The target is a STAS domain-containing protein from Cellvibrionaceae.

Target sequence: MNAVASLEFGGDTLYVQGVVDFHSVVALLHAGNDWLRQQAPPSCQLDFSRITSCNSAATTLLLSWLRTAADVDKQVRVSALPERLRSLMDLGGLQDLVPAAG

Starting binder sequence: SEELRRAIRRLLELSDRILETAERFVESGGEDEEFEEELEELSEEFIEAMREVRRARIETGEKNLRLN

In silico complex, binder last:
Amino acid sequence: MNAVASLEFGGDTLYVQGVVDFHSVVALLHAGNDWLRQQAPPSCQLDFSRITSCNSAATTLLLSWLRTAADVDKQVRVSALPERLRSLMDLGGLQDLVPAAG
Amino acid sequence: SEELRRAIRRLLELSDRILETAERFVESGGEDEEFEEELEELSEEFIEAMREVRRARIETGEKNLRLN
């Protein structure tokens, strides 16, 4: 576990960085929820392009962030899903929640 | 459909349990093997719950997913 997981915030975008696993997921969850509630504009984006590895913790993280955004009436786009996370979302037929960024 | 709503509810409950268990895992120092085993078991159940959501969508033909 050498890569430290973190979030970076830029305007309307939250960037997820590093290794998303069971060691890191809760801290990321809380920080992102705080941003979604307190700082994110009504239309905002979650960007996963900087993740270096992930497991099912990333799927639970994404689902929880999407639920928080709905609770605070913010429209969230999801971009740059890593192949592993996209495969997990496809497994459950959840593609509609995270349209491909192209 | 009631099948799809039930499958989604179970998926979200498992997601919450994973996050709650991960929090306890970190609070215990992030090395407790019993929590690691529990997280692995929950992850397997979570993957099965995802398959159940997909199956229910196919069987009912429902296109819209609602998380709340």
């Amino acid at each position: 576990m050498n890569a430290v997981a973190s979030l970076e915030f830029g305007g309307d975008t939250l960037y997820v960085q590093g290794v998303v696993d069971f060691h890191s997921v809760v801290a990321l969850l809380h920080a992102g929820n705080d941003w979604l509630r307190q700082q994110a504009p009504p239309s905002c984006q979650l960007d996963f392009s900087r993740i270096t590895s992930c497991n099912s913790a990333a799927t639970t993280l994404l689902l929880s962030w999407l639920r928080t955004a709905a609770d605070v009436d913010k429209q969230v786009r999801v971009s740059a899903l890593p192949e592993r996370l996209r495969s997990l979302m496809d497994l459950g037929g959840l593609q509609d929640l995270v349209p491909a960024a192209g | 459909s009631e099948e799809l709503r039930r499958a989604i509810r179970r998926l979200l409950e498992l997601s919450d349990r994973i996050l709650e268990t991960a929090e306890r895992f970190v609070e215990s120092g992030g090395e407790d093997e019993e929590f690691e085993e529990e997280l692995e078991e929950l992850s397997e159940e979570f993957i099965e719950a995802m398959r159940e959501v997909r199956r229910a969508r196919i069987e009912t033909g429902e296109k819209n997913l609602r998380l709340n």

Nothing here is measured in a lab: every structure is computed, and every effect is judged from the predicted interface.

## Design 1

L11W+A22L+V26L is predicted to be strongly unfavorable for binding, so the starting binder remains the incumbent, the best design so far. In the first helix, Trp11 presses against target Leu63 and Leu94, and Leu22 against target Phe22, Val25 and Val26, all only grazed before. Leu26 trades target His23 for Val26. Meanwhile, binder Ser15, Ile18 and Leu19 each lose a contact, suggesting that the added bulk unseats the helix.

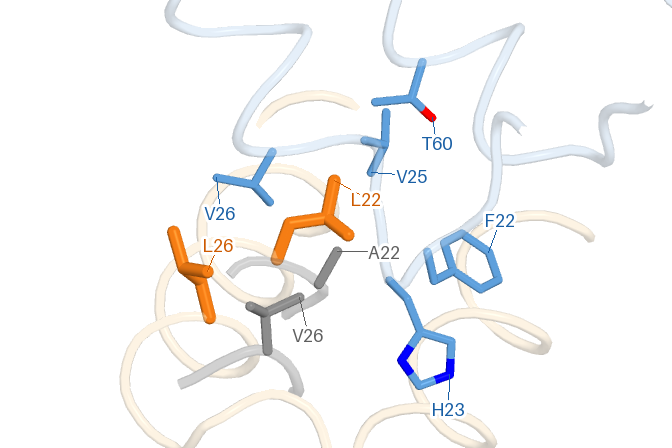
A22L and V26L near target Phe22, His23, Val25 and Val26, with old side chains gray, new ones orange and target residues blue. Only one of the repeated predictions is pictured each time, with dashes for its possible hydrogen bonds; the description keeps to bonds found in a majority of the models.

## Design 2

The binder with A22I+R54A+K63E should bind far less avidly than the incumbent. Ile22 leans into target Phe22, while binder Ile18 and Phe25 lose that ring, so crowding is again plausible. In the second helix, Ala54 cannot make arginine's hydrogen bond to the target Asp90 backbone. Loop residue 63 stays marginal.

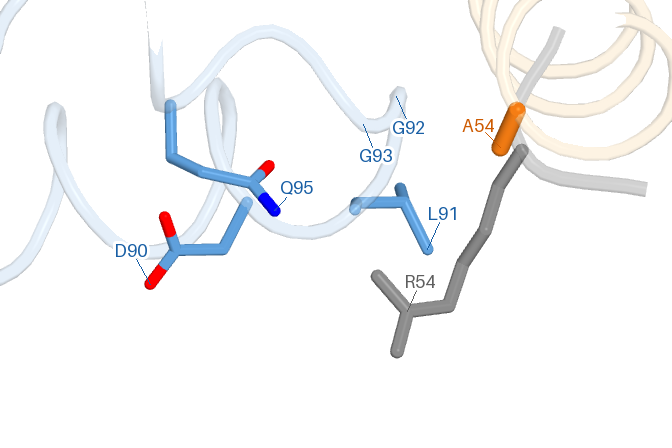
R54A beside target Asp90, Leu91 and Gly92.

## Design 3

With D16Y+A22F, the predicted interaction suffers badly, and the model finds no reliable placement for the binder. Tyrosine cannot keep Asp16's salt bridge to target Arg67, and phenylalanine puts a ring where alanine sufficed. Either could be responsible.

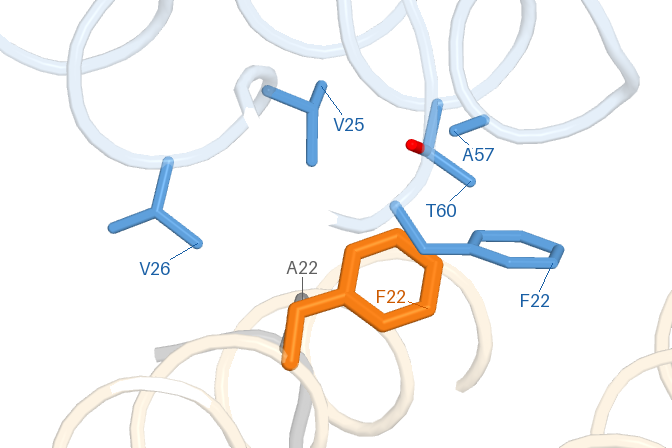
A22F near target Phe22, Val25 and Val26.

## Design 4

In predicted binding, R54K+L65V is essentially unchanged and is not kept. Lys54, also long and positive, preserves the hydrogen bond to the target Asp90 backbone and adds contacts at Gly92 and Gly93. In the binder's tail, Val65 holds target Leu94 but falls short of Leu97.

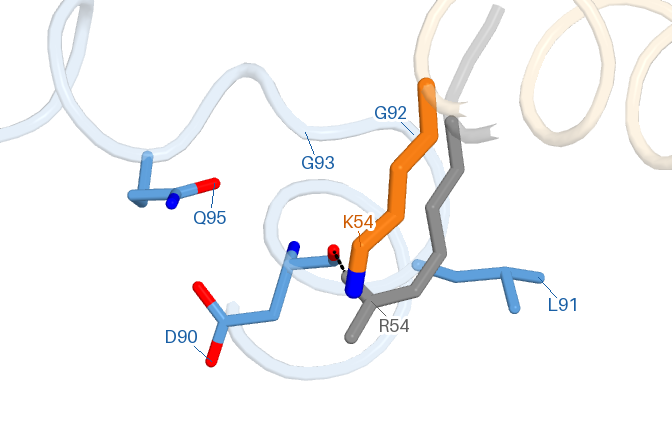
R54K beside target Asp90, Gly92 and Gly93.

## Design 5

According to the model, L11F+L39Q greatly decreases binding. Phe11 makes fuller contact with target Leu63 and Leu94. Gln39 still meets target Phe22, but offers a polar amide to a hydrophobic ring. Binder Phe25 loses that ring, and binder Val26 and Gly30 lose target His23, so this end of the interface appears to loosen.

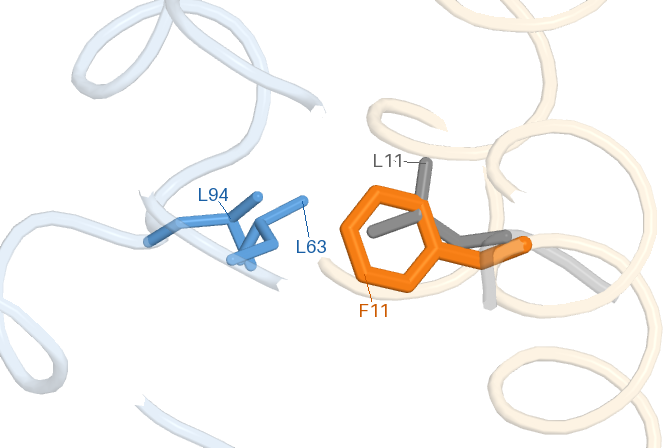
L11F against target Leu63 and Leu94.

## Design 6

The computed effect of L19Y+E23N+R54S is strongly unfavorable. Tyr19 keeps leucine's contacts with target Val25, Leu29 and Thr60 and adds hydrogen bonds to Thr60, Ser64 and the Leu61 backbone. However, Asn23 mostly withdraws from target Val26, Ser54 loses the Asp90 backbone bond, and binder Ser15 leaves target Thr60. Extra hydrogen bonds do not guarantee a better interface.

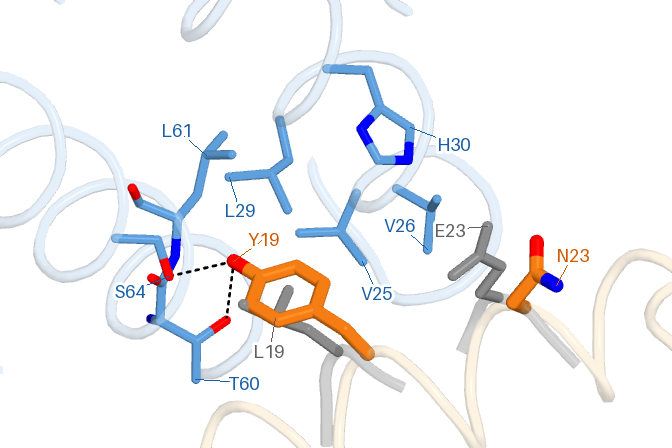
L19Y and E23N near target Val25, Val26, Leu29, Thr60 and Ser64.

## Design 7

The L19D+L67M binder is expected to bind much less avidly than the incumbent, and no dependable complex emerges. Asp19 would bury a charge against target Val25 and Leu29, a likely penalty. The effect of replacing binder Leu67, which lay against target Leu63, Leu66, Arg67 and Leu97, cannot be separated from it.

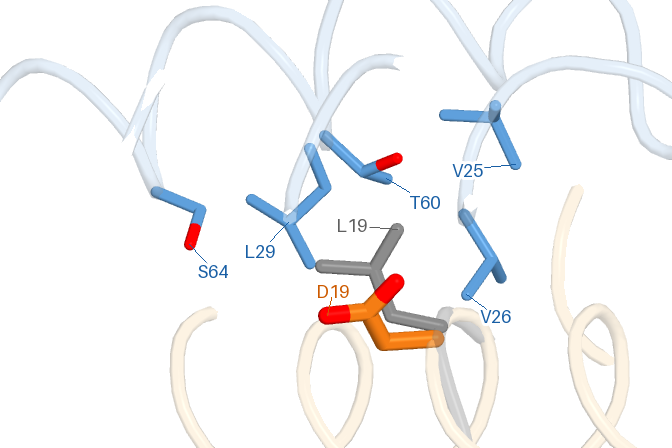
L19D, overlaid on the incumbent's pose, near target Val25, Leu29 and Thr60.

## Design 8

The modelled interaction suffers greatly with I18V+R57H+L65F. The shorter Val18 keeps target Thr60 but loses Phe22. His57 gives up both of arginine's links, a hydrogen bond to the target Gly93 backbone and a salt bridge to Asp96. Phe65 retains target Leu97 but not Leu94. All three sites lose something, so the blame is hard to divide.

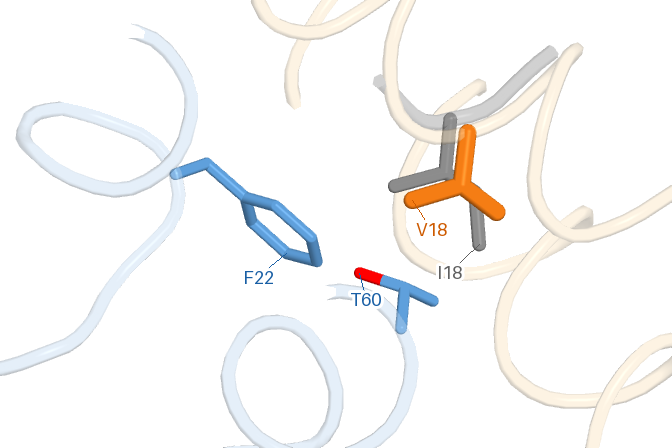
I18V beside target Phe22 and Thr60.

## Design 9

Binding-wise, L19M+L65F is predicted to be impaired. Both side chains keep their predecessors' partners, and Met19 also reaches target Leu61. Only binder Ser15's contact with target Thr60 disappears. The contacts explain little here, though the shape of leucine may simply fit better.

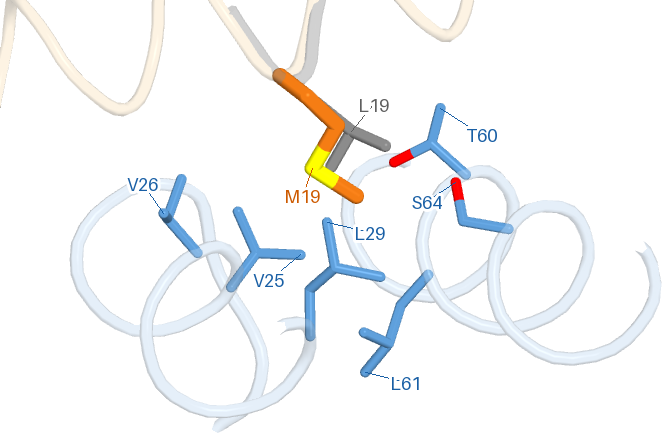
L19M among target Val25, Leu29, Thr60 and Leu61.

## Design 10

The model indicates that L19A+R54Q decreases binding. Ala19 only brushes the patch that leucine covered at target Val25, Leu29 and Thr60. Gln54 loses the bond to the target Asp90 backbone, and binder Arg57 loses its salt bridge. Larger, smaller and charged replacements for Leu19 have now all appeared in poorer designs, though never alone.

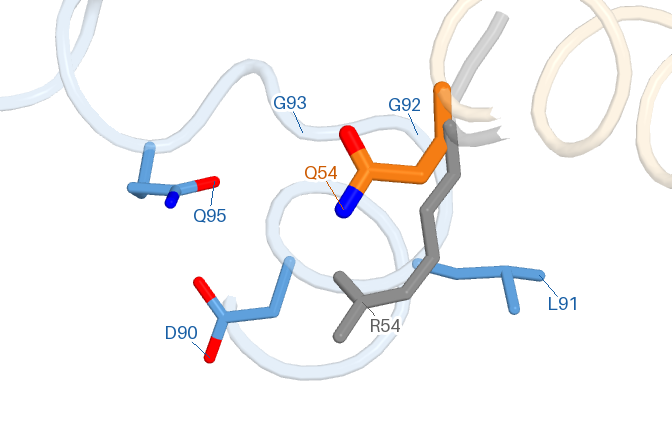
R54Q beside target Asp90 and Gly92.

## Design 11

A22S+M50L is predicted to be favorable for binding and becomes the incumbent. Ser22 rests against target Phe22 with little added bulk. In the second helix, Leu50 exchanges methionine's contacts with target Thr59, Met89 and Leu94 for Leu88 and Leu91, keeping Gly92. A branched side chain may suit this leucine-rich surface, but neither mutation is tested alone.

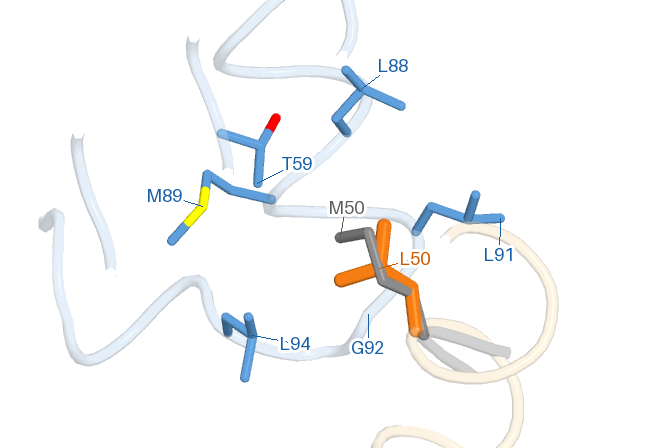
M50L among target Thr59, Leu88, Met89, Leu91, Gly92 and Leu94.

## Design 12

With L12Q+L39R+L65A, the binder should hold the target far less avidly than the new incumbent, and its position becomes uncertain. Three leucines go at once: Leu12 from beside target Arg67, Leu39 from Phe22, and Leu65 from Leu94 and Leu97. Polar or tiny replacements probably remove too much hydrophobic contact.

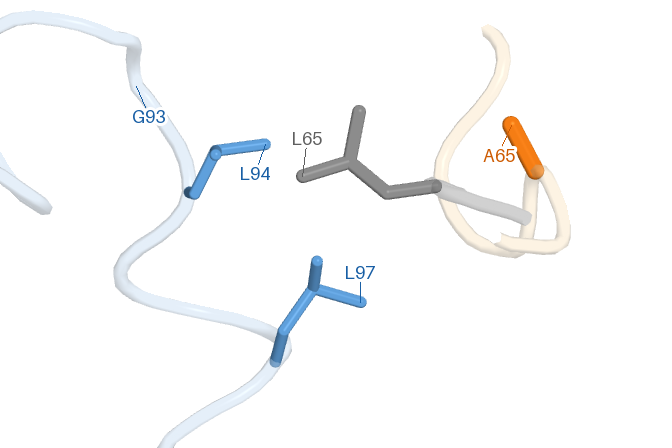
L65A near target Leu94 and Leu97.

## Design 13

Under L39V+L50A, the predicted interaction suffers severely. Ala50 loses target Leu88 and Leu91 and only skims Gly92, presumably leaving a gap. Val39 still touches target Phe22, but binder Ser22 and Phe25 come off that ring. New contacts from binder Phe35 and Glu36 apparently do not compensate.

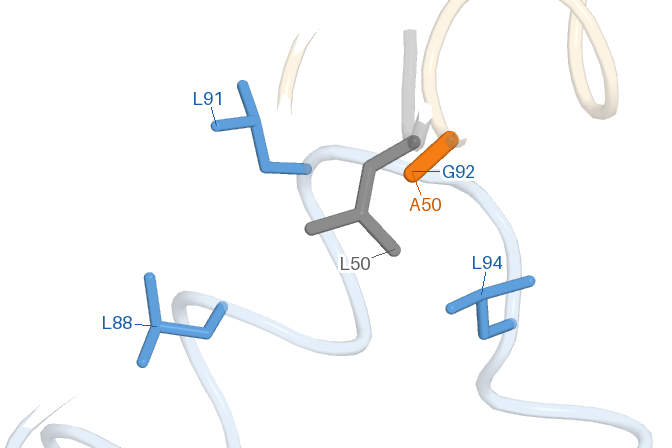
L50A facing target Leu88, Leu91 and Gly92.

## Design 14

Predicted binding is improved for S15A+S43T+R54K, which becomes the incumbent and also carries Ser22 and Leu50. Ala15 keeps the contact with target Thr60, shedding a hydroxyl and favoring helix. Thr43 gives up serine's hydrogen bond to target Ser56. Lys54 bonds to the target Asp90 backbone, which Arg54 did not reach in the previous incumbent, and binder Asn68 gains a bond to the target Ala70 backbone. R54K was part of a neutral pair in design 4, so it cannot simply take the credit.

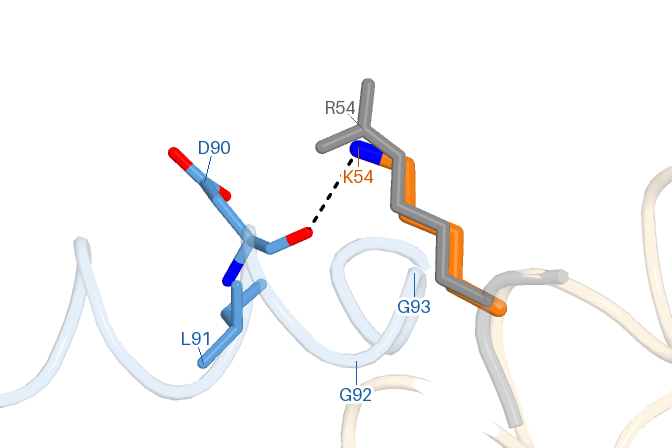
R54K beside target Asp90, Leu91, Gly92 and Gly93.

## Design 15

In the model, K54R+R57L+L65R sharply decreases binding. Arg54 misses the target Asp90 backbone, and Leu57 can neither hydrogen-bond through its side chain to Gly93 nor pair with Asp96. Charged Arg65 leaves target Leu94 and Leu97, and binder Leu67 loses several contacts too. The tail seems to peel away.

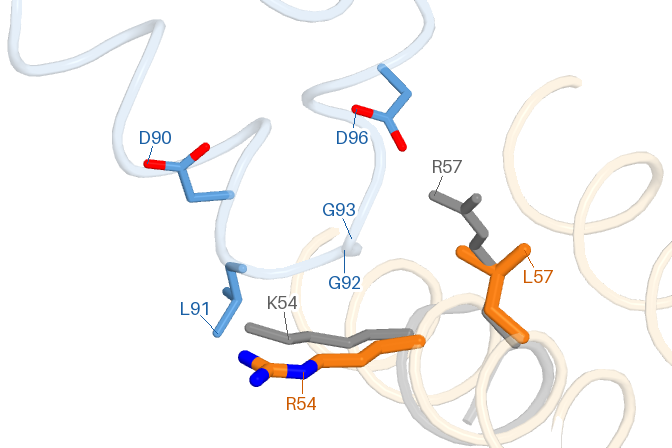
K54R and R57L near target Asp90, Gly93 and Asp96.

## Design 16

E36M+L65V comes out about neutral for predicted binding and is not kept. Met36 reaches target Phe22, where glutamate had no lasting contact, and Val65 holds both target Leu94 and Leu97. Adding hydrophobic cover to Phe22 brings no evident gain in this pair.

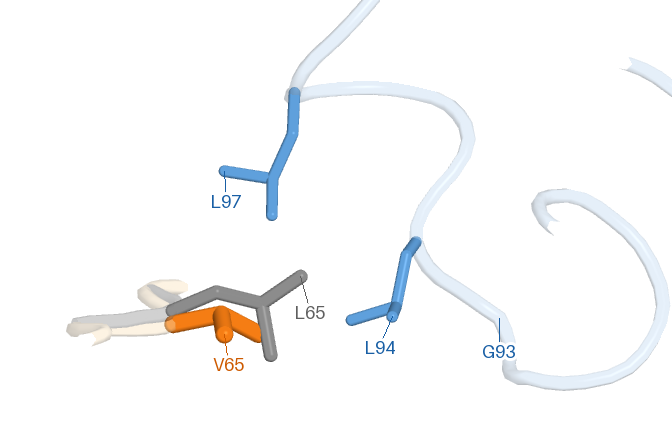
L65V against target Leu94 and Leu97.

## Design 17

The binder carrying L12D+I47V should bind far less avidly than the incumbent. Asp12 turns a glancing contact with target Arg67 into a salt bridge, while Val47 loses a light touch on target Leu88. Binder Leu19 also leaves target Thr60, and binder Asn68 loses its hydrogen bond to target Asp71. Aspartate may destabilize the helix or be costly near target Leu63, but the cause is uncertain.

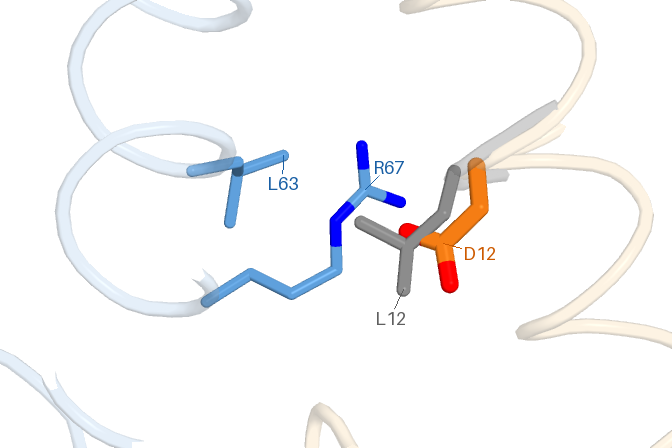
L12D beside target Leu63 and Arg67.

## Design 18

The computed interaction is largely unaffected by E23K+K54R+R57K, and the incumbent stays. Lys23 meets target Val26 as glutamate did, suggesting that chain length matters more than charge there. Arg54 and Lys57 preserve the bonds to the target Asp90 and Gly93 backbones and the Asp96 salt bridge. This points toward R57L or L65R as the trouble in design 15.

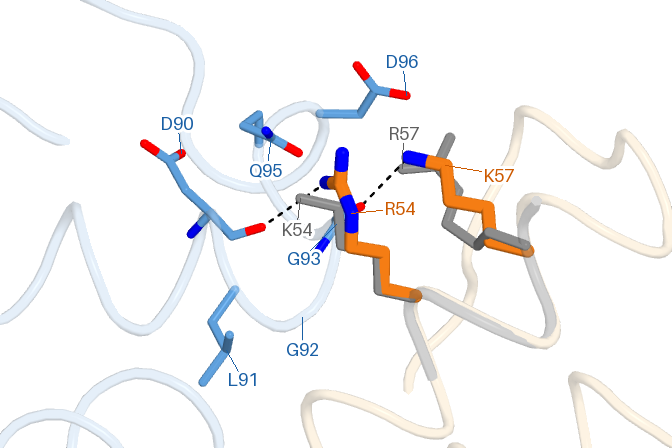
K54R and R57K near target Asp90, Gly93 and Asp96.

## Design 19

For predicted binding, E3R+R57K+L65V is about unchanged and is not adopted. Binder residue 3 makes no lasting target contact either way. Lys57 keeps the bond to the target Gly93 backbone but loses the Asp96 salt bridge, and Val65 holds only target Leu94. The backbone bond may therefore matter more than the charge pair.

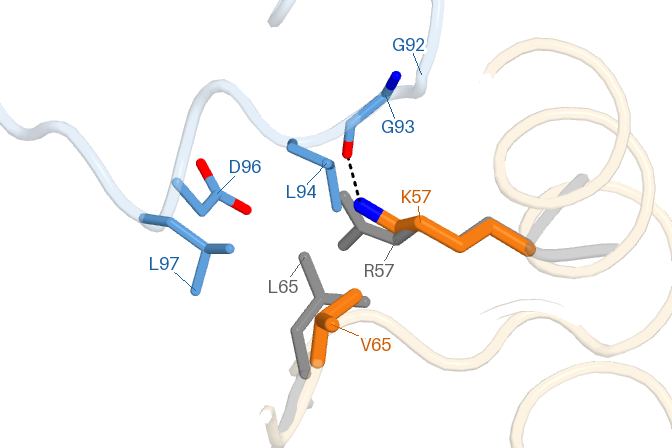
R57K and L65V near target Gly93, Leu94, Asp96 and Leu97.

## What the predictions favor

The best design is design 14, S15A+A22S+S43T+M50L+R54K relative to the start. It has a confidently modelled interface and is predicted to bind far better than the starting binder.

Final binder sequence: SEELRRAIRRLLELADRILETSERFVESGGEDEEFEEELEELTEEFIEALREVKRARIETGEKNLRLN

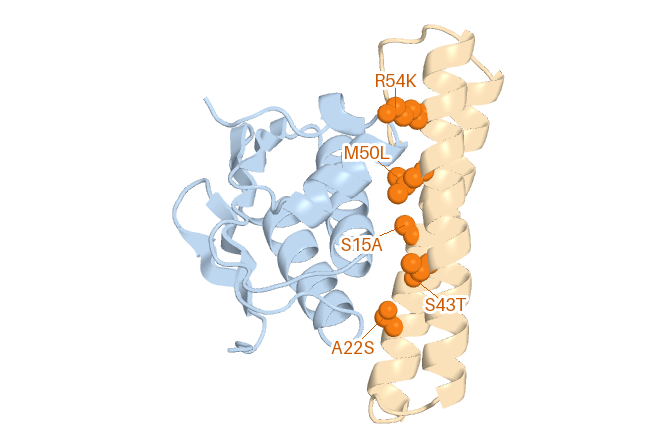
The whole final complex, with the target pale blue, the binder pale orange and the mutated side chains as orange spheres.

Since the mutations always came in groups, these preferences are inferences. On the binder's first helix, the predictions favor small residues at 15 and 22, next to target Thr60 and Phe22, and leucine at 19 against target Val25, Leu29 and Thr60. Binder Ile18, Phe25 and Leu39 surround target Phe22, binder Val26 and Gly30 hold target His23, and binder Asp16 pairs with target Arg67.

On the second helix, Phe46 covers target Thr59, Thr60 and Leu63, and leucine suits position 50 against target Leu88 and Leu91. Positions 54 and 57 favor lysine or arginine, which can donate hydrogen bonds to the target backbone at Asp90 and Gly93. The tail does best with leucine or valine at 65 against target Leu94, with binder Leu67 retained against target Leu66, Arg67 and Leu97.

The predictions disfavor bulky residues at binder positions 11 and 22, polar replacements for the leucines at 12, 19, 39 and 65, and side chains at 50, 54 or 57 too short to reach their partners. Throughout, a new contact is of little use when established ones are lost alongside it.